Mutating a minibinder against a Leptospira TfoX family protein

The target was a TfoX family protein from Leptospira, possibly just one domain of it: MAINEKLLERVRKSLEGQTNVEEKKMFGGLCFMVNGKMCICIRNDEIMCRIDPETIESILSKKKARQMIHNGHLMKGFVYVNEEDIKTKKEIEYWIQLSLDYNQKSPPAKKKVKKTKIKIPTKKKSSMPHS

The starting binder was a helical design of 87 residues: PSRKERLRRAVERVLDGSASVREMKGIEEEFKDGELSDAEREILRLIREIRRAEILKMRVGLSSRIADMLMYLMFKLGLANEDFDAE

Folding the sequences together gives this model.
């Protein structure tokens, strides 16, 4: 699979001033990890942006992009933007800045607080009803 | 490498386009038997679809919909390196 080198160069340039950026081949494309978290990926002729999930409906009402949808489940905060809809530097930087803002502002996906509370699971009770 | 690690690697190679038809067939056969969750079974079915498309020389192998489904299933199975809030 060939990487869209022009799109790759454009994303790299927009991230030149950003610290803690790492490029990784993941999910069939090239992902830019910022502060250890996925921020922007390039796949085919699209960028996949991780942005604030609560802003997506508003943004999609004004900009051409599509959400990542599968089996009735949304991957929260992920949108795809086709290269044809980000032809100018300002257009691509709009999406990149949204992704950087979310990357820096949000806690790391809530740290994935597991259901394993402080309660000692080996104690106390017949764990019969929970299987 | 564990069975789950081999599955994770296989899906990543399918997603990045480096998995050959022969490799996909081997993955399908290795994981076909045994304890498969619904998500694992779905992964194997999608890989089979990609392999058949490549055998027929169709340029429809890894579509964006299939890639999205594979990525979702990897998150659901805990096989991704990133901790995303998938619902």
């Amino acid at each position: 699979m060939a990487i869209n080198e022009k799109l790759l160069e454009r994303v790299r340039k927009s991230l030149e001033g950003q610290t803690n950026v790492e490029e990784k081949k993941m999910f069939g494309g090239l992902c830019f990890m910022v502060n250890g978290k996925m921020c922007i990926c390039i796949r085919n002729d699209e960028i996949m942006c991780r942005i604030d999930p609560e802003t997506i409906e508003s943004i999609l009402s004004k900009k051409k992009a599509r959400q990542m949808i599968h089996n009735g489940h949304l991957m929260k905060g992920f949108v795809y933007v086709n290269e044809e809809d980000i032809k100018t530097k300002k257009e691509i930087e709009y999406w990149i800045q949204l992704s950087l803002d979310y990357n820096q502002k949000s806690p790391p996906a809530k740290k994935k607080v597991k259901k394993t509370k402080i309660k000692i699971p080996t104690k106390k009770k017949s764990s019969m009803p929970h299987s | 490498p564990s069975r789950k690690e081999r599955l994770r690697r296989a899906v990543e190679r399918v997603l990045d386009g480096s998995a050959s038809v022969r490799e996909m067939k081997g993955i399908e056969e290795e994981f076909k038997d045994g304890e498969l969750s619904d998500a694992e079974r779905e992964i194997l079915r999608l890989i089979r679809e990609i392999r058949r498309a490549e055998i027929l020389k169709m340029r429809v192998g890894l579509s964006s919909r299939i890639a999205d489904m594979l990525m979702y299933l990897m998150f659901k199975l805990g096989l991704a390196n990133e901790d995303f809030d998938a619902e």

The site on the target spanned strands and loops rich in methionines and aromatics, including Met26, Phe27, Met38, Met48, Met68, Met75, Phe78 and Tyr80. It also held the basic residues Lys24, Lys25, Lys37, Arg43 and Arg50, and a loop carrying His70 and His73.

All structures here, and all gains, losses and neutral effects, were computed estimates rather than measurements. Each variant was made from and compared with the baseline, meaning the best design up to that point. The first baseline was the starting binder, which could not be placed reliably on the target.

The first variant had histidine in place of Met71, in binder helix 4. Per the model, binding moved downward relative to the baseline. Neither design had a trustworthy pose, so no contacts could explain the drop, and the mutation was not kept.

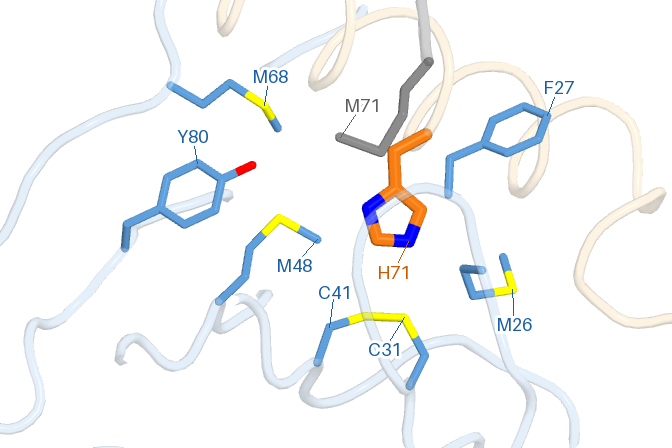
Histidine (orange) in place of binder Met71 (gray), with target residues including Phe27, Met48, Met68 and Tyr80 in blue. Throughout, dashed lines are the polar contacts of just the one model drawn; some don't hold up in repeat predictions, and the text doesn't count them.

Next came phenylalanine in place of Tyr72, lysine in place of Met74 and alanine in place of Gly78, all in helix 4. After these mutations, the binder was predicted to bind far more tightly. A credible pose emerged, with Phe72 against the target's Met68, His70, His73 and Met75, Lys74 against target Phe27, and Ala78 against target Met38. Dropping a hydroxyl may suit a ring lying among methionines, and alanine favors a helix more than glycine does, but this variant could not separate their effects. It became the baseline.

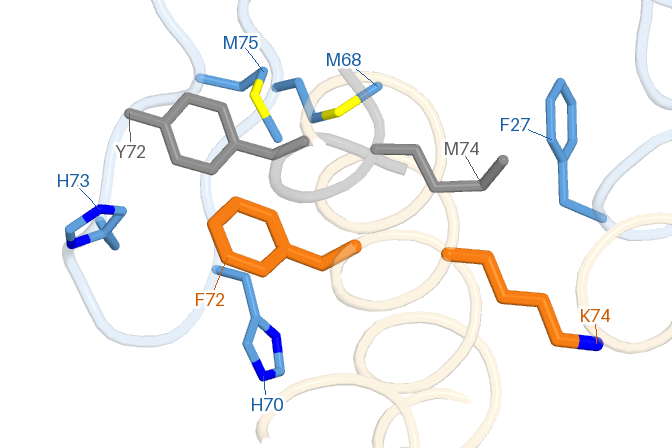
Phenylalanine in place of Tyr72 and lysine in place of Met74 near target Phe27, Met68, His70, His73 and Met75, with the old binder laid onto the new pose.

Tyrosine in place of Asp16 was combined with glutamate in place of Asp38 and valine in place of Glu82. Predicted affinity turned out far lower, and the pose became unreliable. In the baseline, Asp16 touched target Lys25, while Asp38 had no steady partner. Glu82 lay against target Lys37, hydrogen-bonded to the backbone of target Met38 and formed a salt bridge with target Arg50. Valine's side chain can make neither polar interaction, so it was a plausible but unproven culprit. The set was dropped.

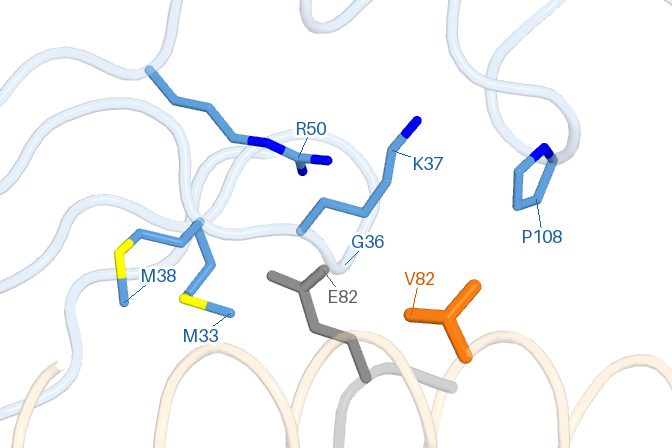
Valine in place of binder Glu82, with target Lys37, Met38 and Arg50.

Another variant carried proline in place of Arg65, lysine in place of Glu82 and isoleucine in place of Glu87. The computed outcome for engagement of the target was a large loss, with no dependable pose. Arg65 had only grazed target His70, and Glu87 had made no lasting contact. Lysine reversed the charge that had paired with target Arg50, and proline could have disrupted helix 4, so either might have been responsible. The baseline stood.

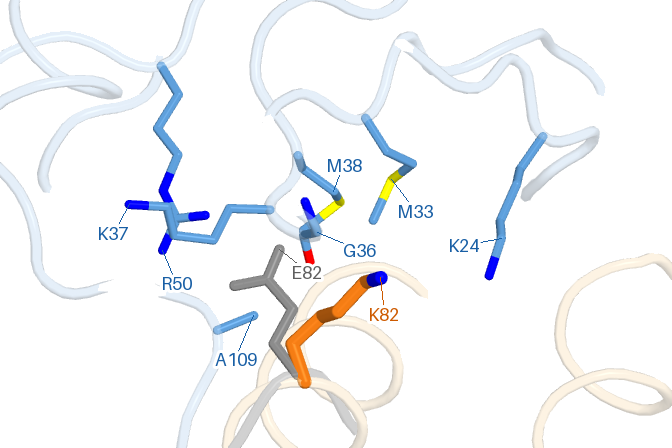
Lysine in place of binder Glu82 near target Lys37, Met38 and Arg50, with the variant laid onto the earlier pose.

With tryptophan in place of Phe72, the binder appeared in the model to bind less tightly. The new ring still met the target's Met68, His70 and Met75, exchanged target His73 for Ile69, and hydrogen-bonded to His70. However, the pose shifted, separating binder Met69 from target His70, binder Met71 from target Met48 and binder Lys76 from target Met75. The bigger ring seemed to cost its neighbors more than it gained, and phenylalanine stayed.

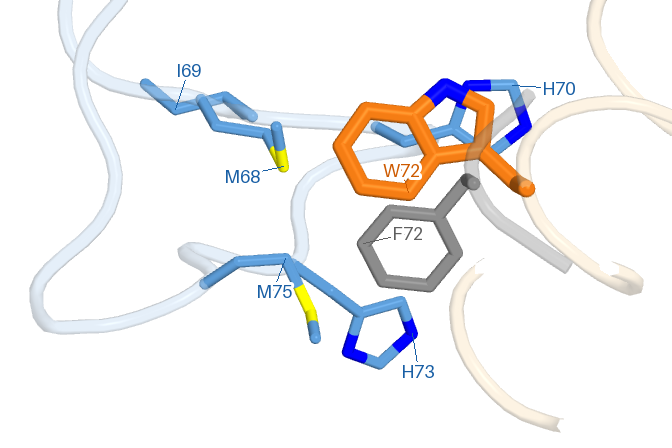
Tryptophan in place of binder Phe72, with target Met68, Ile69, His70, His73 and Met75.

Glutamine in place of Glu40 came with glutamate in place of Asp68 and methionine in place of Phe75. Modelled binding moved sharply downward, and the binder could no longer be placed with confidence. Phe75 had sat among the target's Phe27, Met38, Met48, Met68, Met75 and Phe78, whereas Asp68 only brushed target His70 and Glu40 had no steady contact. A flexible methionine may have suited that hydrophobic patch poorly, though the other mutations could not be cleared. None was kept.

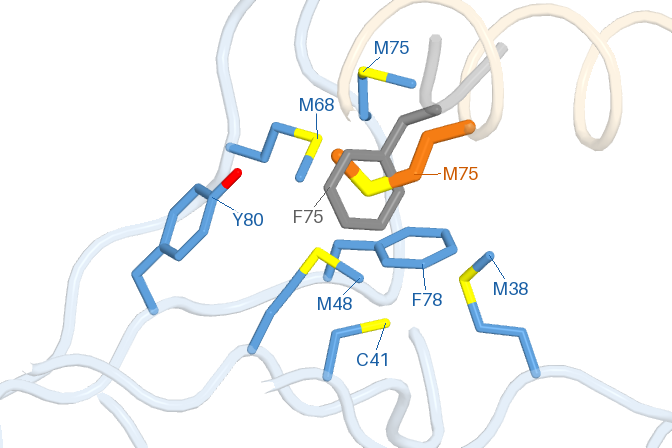
Methionine in place of binder Phe75, with target Met38, Met48, Met68, Met75 and Phe78.

After valine went in place of Phe75 and glycine in place of Ala78, the binder was expected to bind far more loosely. No reliable pose remained. Both mutations removed nonpolar material: the ring in the target's hydrophobic patch, and the methyl group against target Met38. Glycine could also have loosened the helix. This pair alone could not show which mattered, and it was discarded.

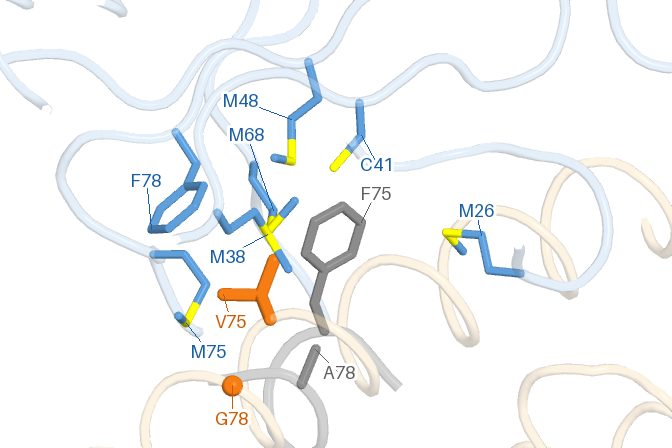
Valine in place of binder Phe75 and glycine in place of Ala78, with target Met26, Met38, Met48, Met75 and Phe78.

Asparagine in place of Asp68 was tried alone. Computed affinity turned out far lower, and the pose became uncertain. Asp68 had made only glancing contact with target His70, which did not explain so large an effect. Since asparagine is similar in size but neutral, the negative charge may have mattered near this basic site. Aspartate was retained.

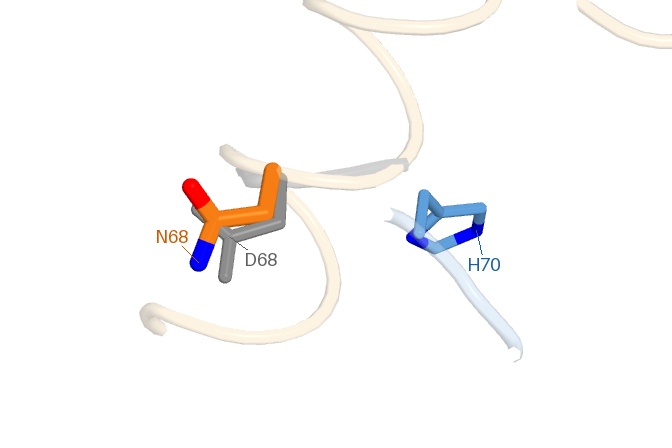
Asparagine in place of binder Asp68 near target His70, with the variant laid onto the earlier pose.

Methionine in place of Lys74 restored the starting residue there. The predicted outcome was a large loss of binding, again without a convincing pose. Lys74 had rested on target Phe27, and lysine can offer an aromatic ring both a hydrocarbon stem and a positive charge. Methionine lacks that charge, which may be why it could not substitute. Whatever the mechanism, this reversal showed that Lys74 mattered individually, and it stayed.

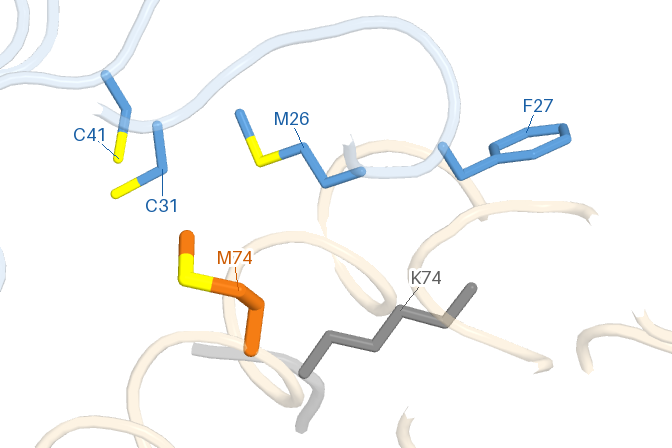
Methionine in place of binder Lys74, with target Met26, Phe27, Cys31 and Cys41.

With valine in place of Phe75 as the only mutation, the modelled binder appeared to bind far more tightly. Valine gave up target Met38 but still reached the target's Phe27, Met48, Met68, Met75 and Phe78. Meanwhile binder Met71 gained target Met68 and Tyr80, and binder Phe72 gained target Leu74, suggesting that the smaller side chain let the helix settle better. This became the baseline. It differed from the earlier valine variant only in keeping Ala78, which traced that loss to the glycine.

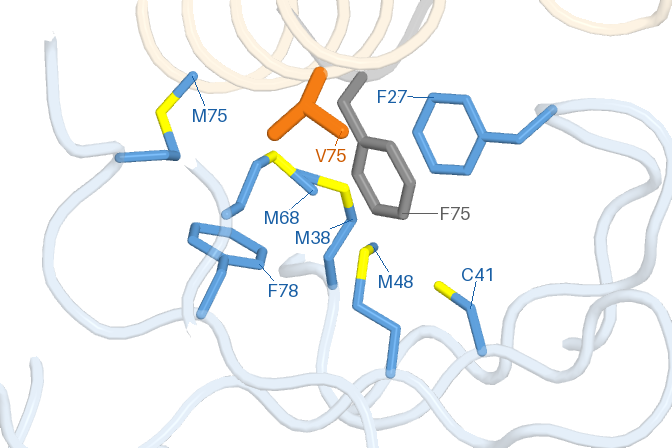
Valine in place of binder Phe75, with target Phe27, Met38, Met48, Met68, Met75 and Phe78.

Arginine in place of Met69 followed. Per the model, binding moved neither up nor down to any clear degree. Both side chains leaned on target His70, presumably because arginine's long stem could do the same job as methionine. The baseline kept Met69.

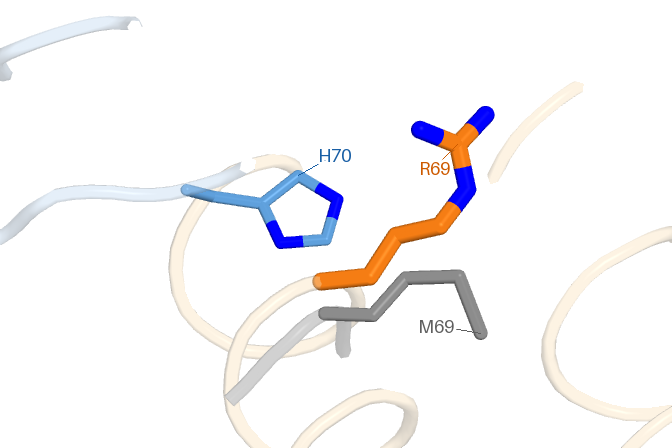
Arginine in place of binder Met69, with target His70.

After histidine was put in place of Met69, the binder was predicted to bind about as before. Histidine kept the contact with target His70 and added a hydrogen bond to it. Elsewhere, binder Ala86 picked up target Lys110, while binder Met71 lost target Tyr80. These changes may have offset each other, and the mutation was not carried forward.

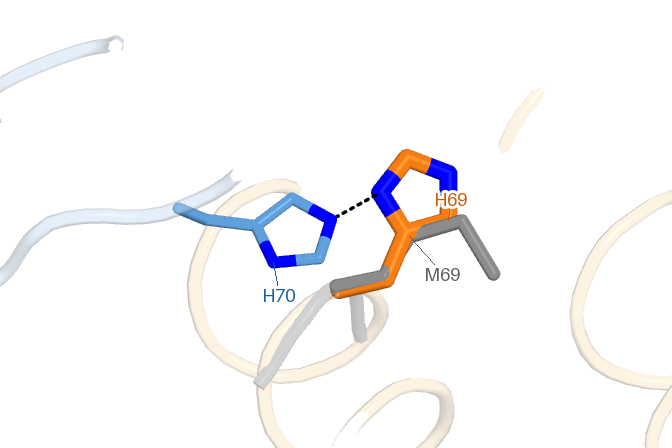
Histidine in place of binder Met69, with target His70.

Tyrosine in place of Glu5 was combined with phenylalanine in place of Asp16 and isoleucine in place of Phe72. Predicted affinity came out far lower. Position 5 had no steady contact either way, and position 16 moved from target Lys25 to target Lys24 and Met26. Ile72 kept the target's Met68, His70 and Met75 but lost its Ile69, His73 and Leu74. In the shifted pose, binder Val75 gained target Met38, but binder Met71 left target Met68. Also gone were the salt bridge from binder Glu12 to target Lys24 and the backbone hydrogen bond from binder Leu15 to target Phe27. Disturbing both helix 1 and helix 4 probably explained the loss, and the set was dropped.

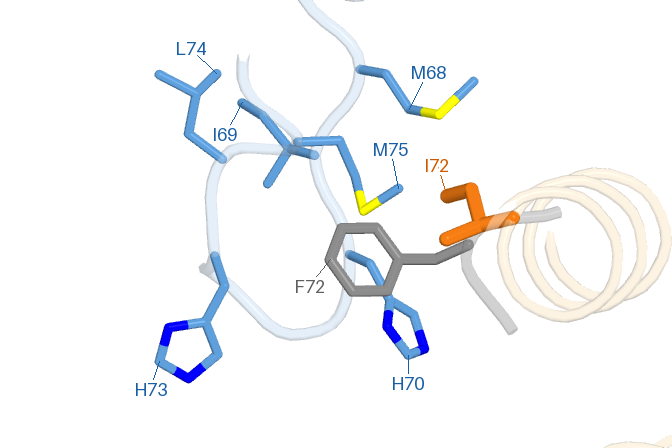
Isoleucine in place of binder Phe72, with target Met68, Ile69, His70, His73, Leu74 and Met75.

Histidine in place of Met71 was then paired with leucine in place of Asn81. The computed outcome for target engagement was an improvement. Like methionine, His71 lay against the target's Phe27, Arg43, Met48, Met68 and Tyr80, but it also hydrogen-bonded to Arg43 and Tyr80. Binder Asp68 gained target Met68, which binder Val75 lost, and binder Phe72 lost target Leu74. Position 81 had no steady contact before or after. The hydrogen bonds offered a likely explanation, although leucine could have helped by stabilizing the helix. Histidine had hurt in the starting design, perhaps because it needed a settled pose to meet its polar partners. Both mutations entered the baseline.

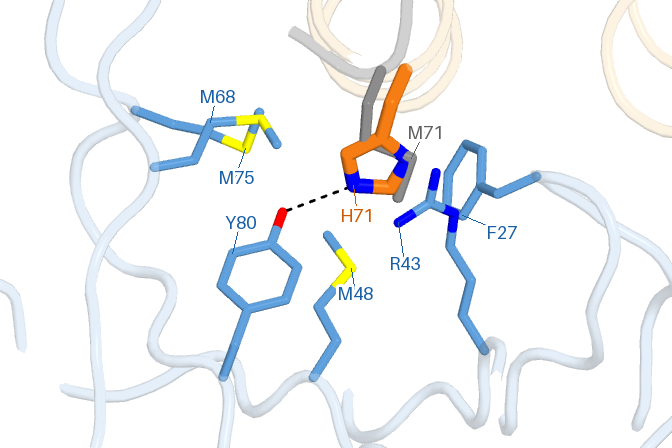
Histidine in place of binder Met71, with target Phe27, Arg43, Met48, Met68 and Tyr80.

With arginine in place of Met69 on this baseline, the binder appeared to bind about as tightly in the prediction. Arginine again preserved the contact with target His70, while binder Asp68 slipped off target Met68 at no evident cost. Methionine stayed.

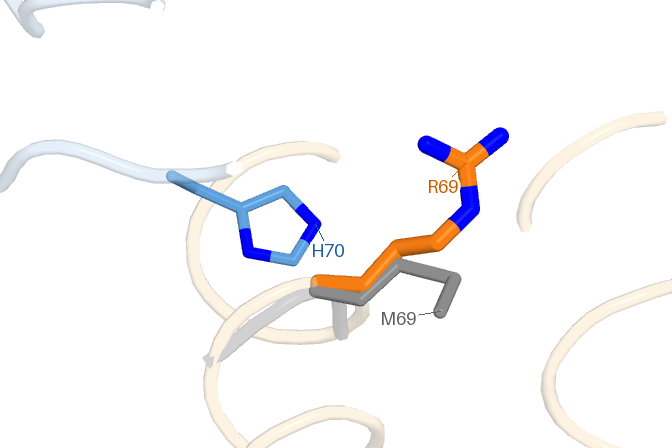
Arginine in place of binder Met69, beside target His70.

Glutamate in place of Leu15 came with lysine in place of Phe72 and leucine in place of Ala78. Modelled binding moved steeply downward, and the pose shifted. Leu15 had touched target Met26 and shared a backbone hydrogen bond with target Phe27, whereas Glu15 formed a salt bridge with target Lys24, which binder Glu12 lost. Lys72 left the target's His73 and Met75 for its Met68 and Ile69, keeping His70 and hydrogen-bonding to the Ile69 backbone. Leu78 kept target Met38 but traded target Phe27 for Met26.

Elsewhere, binder Leu62 and Ala67 reached target Phe27, binder Asp16 lost target Lys25, and binder Asp68 exchanged target Met68 for a salt bridge with target Arg43. The new contacts apparently could not make up for the old arrangement. No single mutation could be blamed, and none was kept.

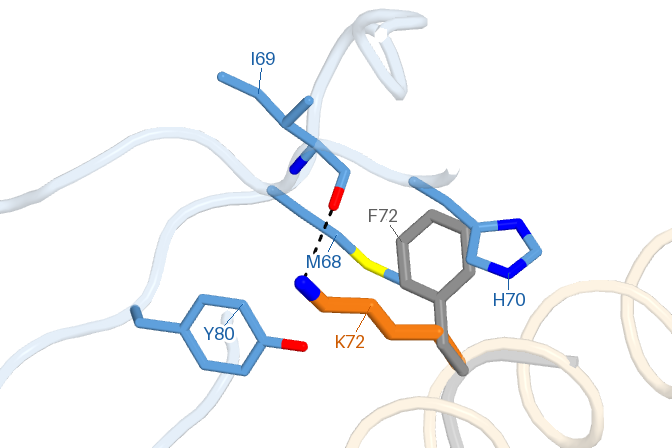
Lysine in place of binder Phe72 near target Met68, Ile69, His70 and Tyr80, with the old binder laid onto the new pose.

After glutamate went in place of Asp16, arginine in place of Glu49 and glutamate in place of Arg52, the binder was expected to bind much as before. Glu16 preserved both the negative charge and the contact with target Lys25. The charge reversals in helix 3 had no steady target contact before or after, which probably explained why they were tolerated. The baseline was unchanged.

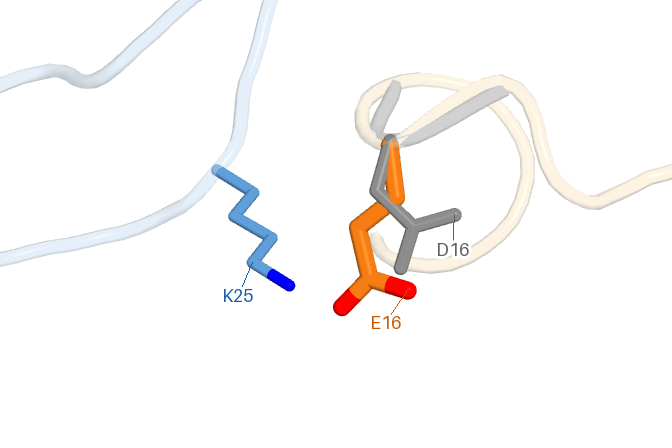
Glutamate in place of binder Asp16 near target Lys25, with the old binder laid onto the new pose.

The best design overall differed from the start by His71, Phe72, Lys74, Val75, Ala78 and Leu81. It had a confidently modelled interface and was predicted to bind far better than the starting binder.

Its sequence was: PSRKERLRRAVERVLDGSASVREMKGIEEEFKDGELSDAEREILRLIREIRRAEILKMRVGLSSRIADMLHFLKVKLALALEDFDAE

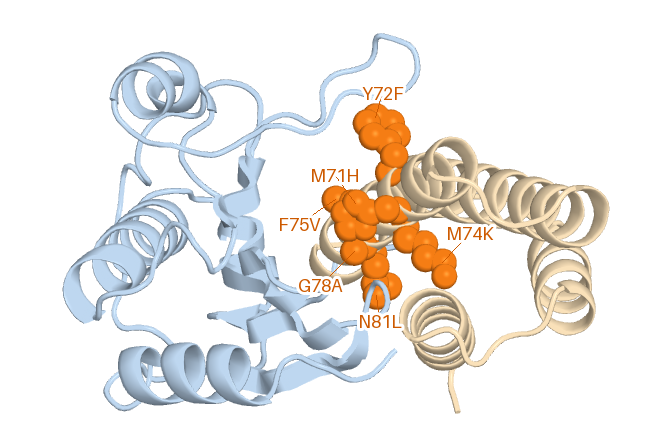
The whole final complex, with the target in pale blue, the binder in pale orange and the side chains that differ from the start as orange spheres.

For this target, the predictions favored an interface carried mainly by binder helix 4. They preferred compact nonpolar side chains over the target's methionines and phenylalanines, with valine at binder position 75 and alanine at 78. They also favored phenylalanine at 72 against the target's His70 loop, lysine at 74 against target Phe27, and aspartate at 68. With less certainty, because those mutations came in groups, they favored histidine at 71 for target Arg43 and Tyr80, and glutamate at 82 for target Arg50. Helix 1 added support through Glu12, Leu15 and an acidic residue at 16, facing the target from Lys24 to Phe27. Binder position 69 accepted methionine, arginine or histidine about equally.

The clearest things to avoid in the binder, going by the predictions, were asparagine at 68, tryptophan at 72, methionine at 74 and glycine at 78, and a bulky phenylalanine at 75 served much less well than valine. Giving up the acid at 82, the ring at 72 or the leucine at 15, or putting an aromatic at 16, also accompanied large predicted losses, though always alongside other mutations.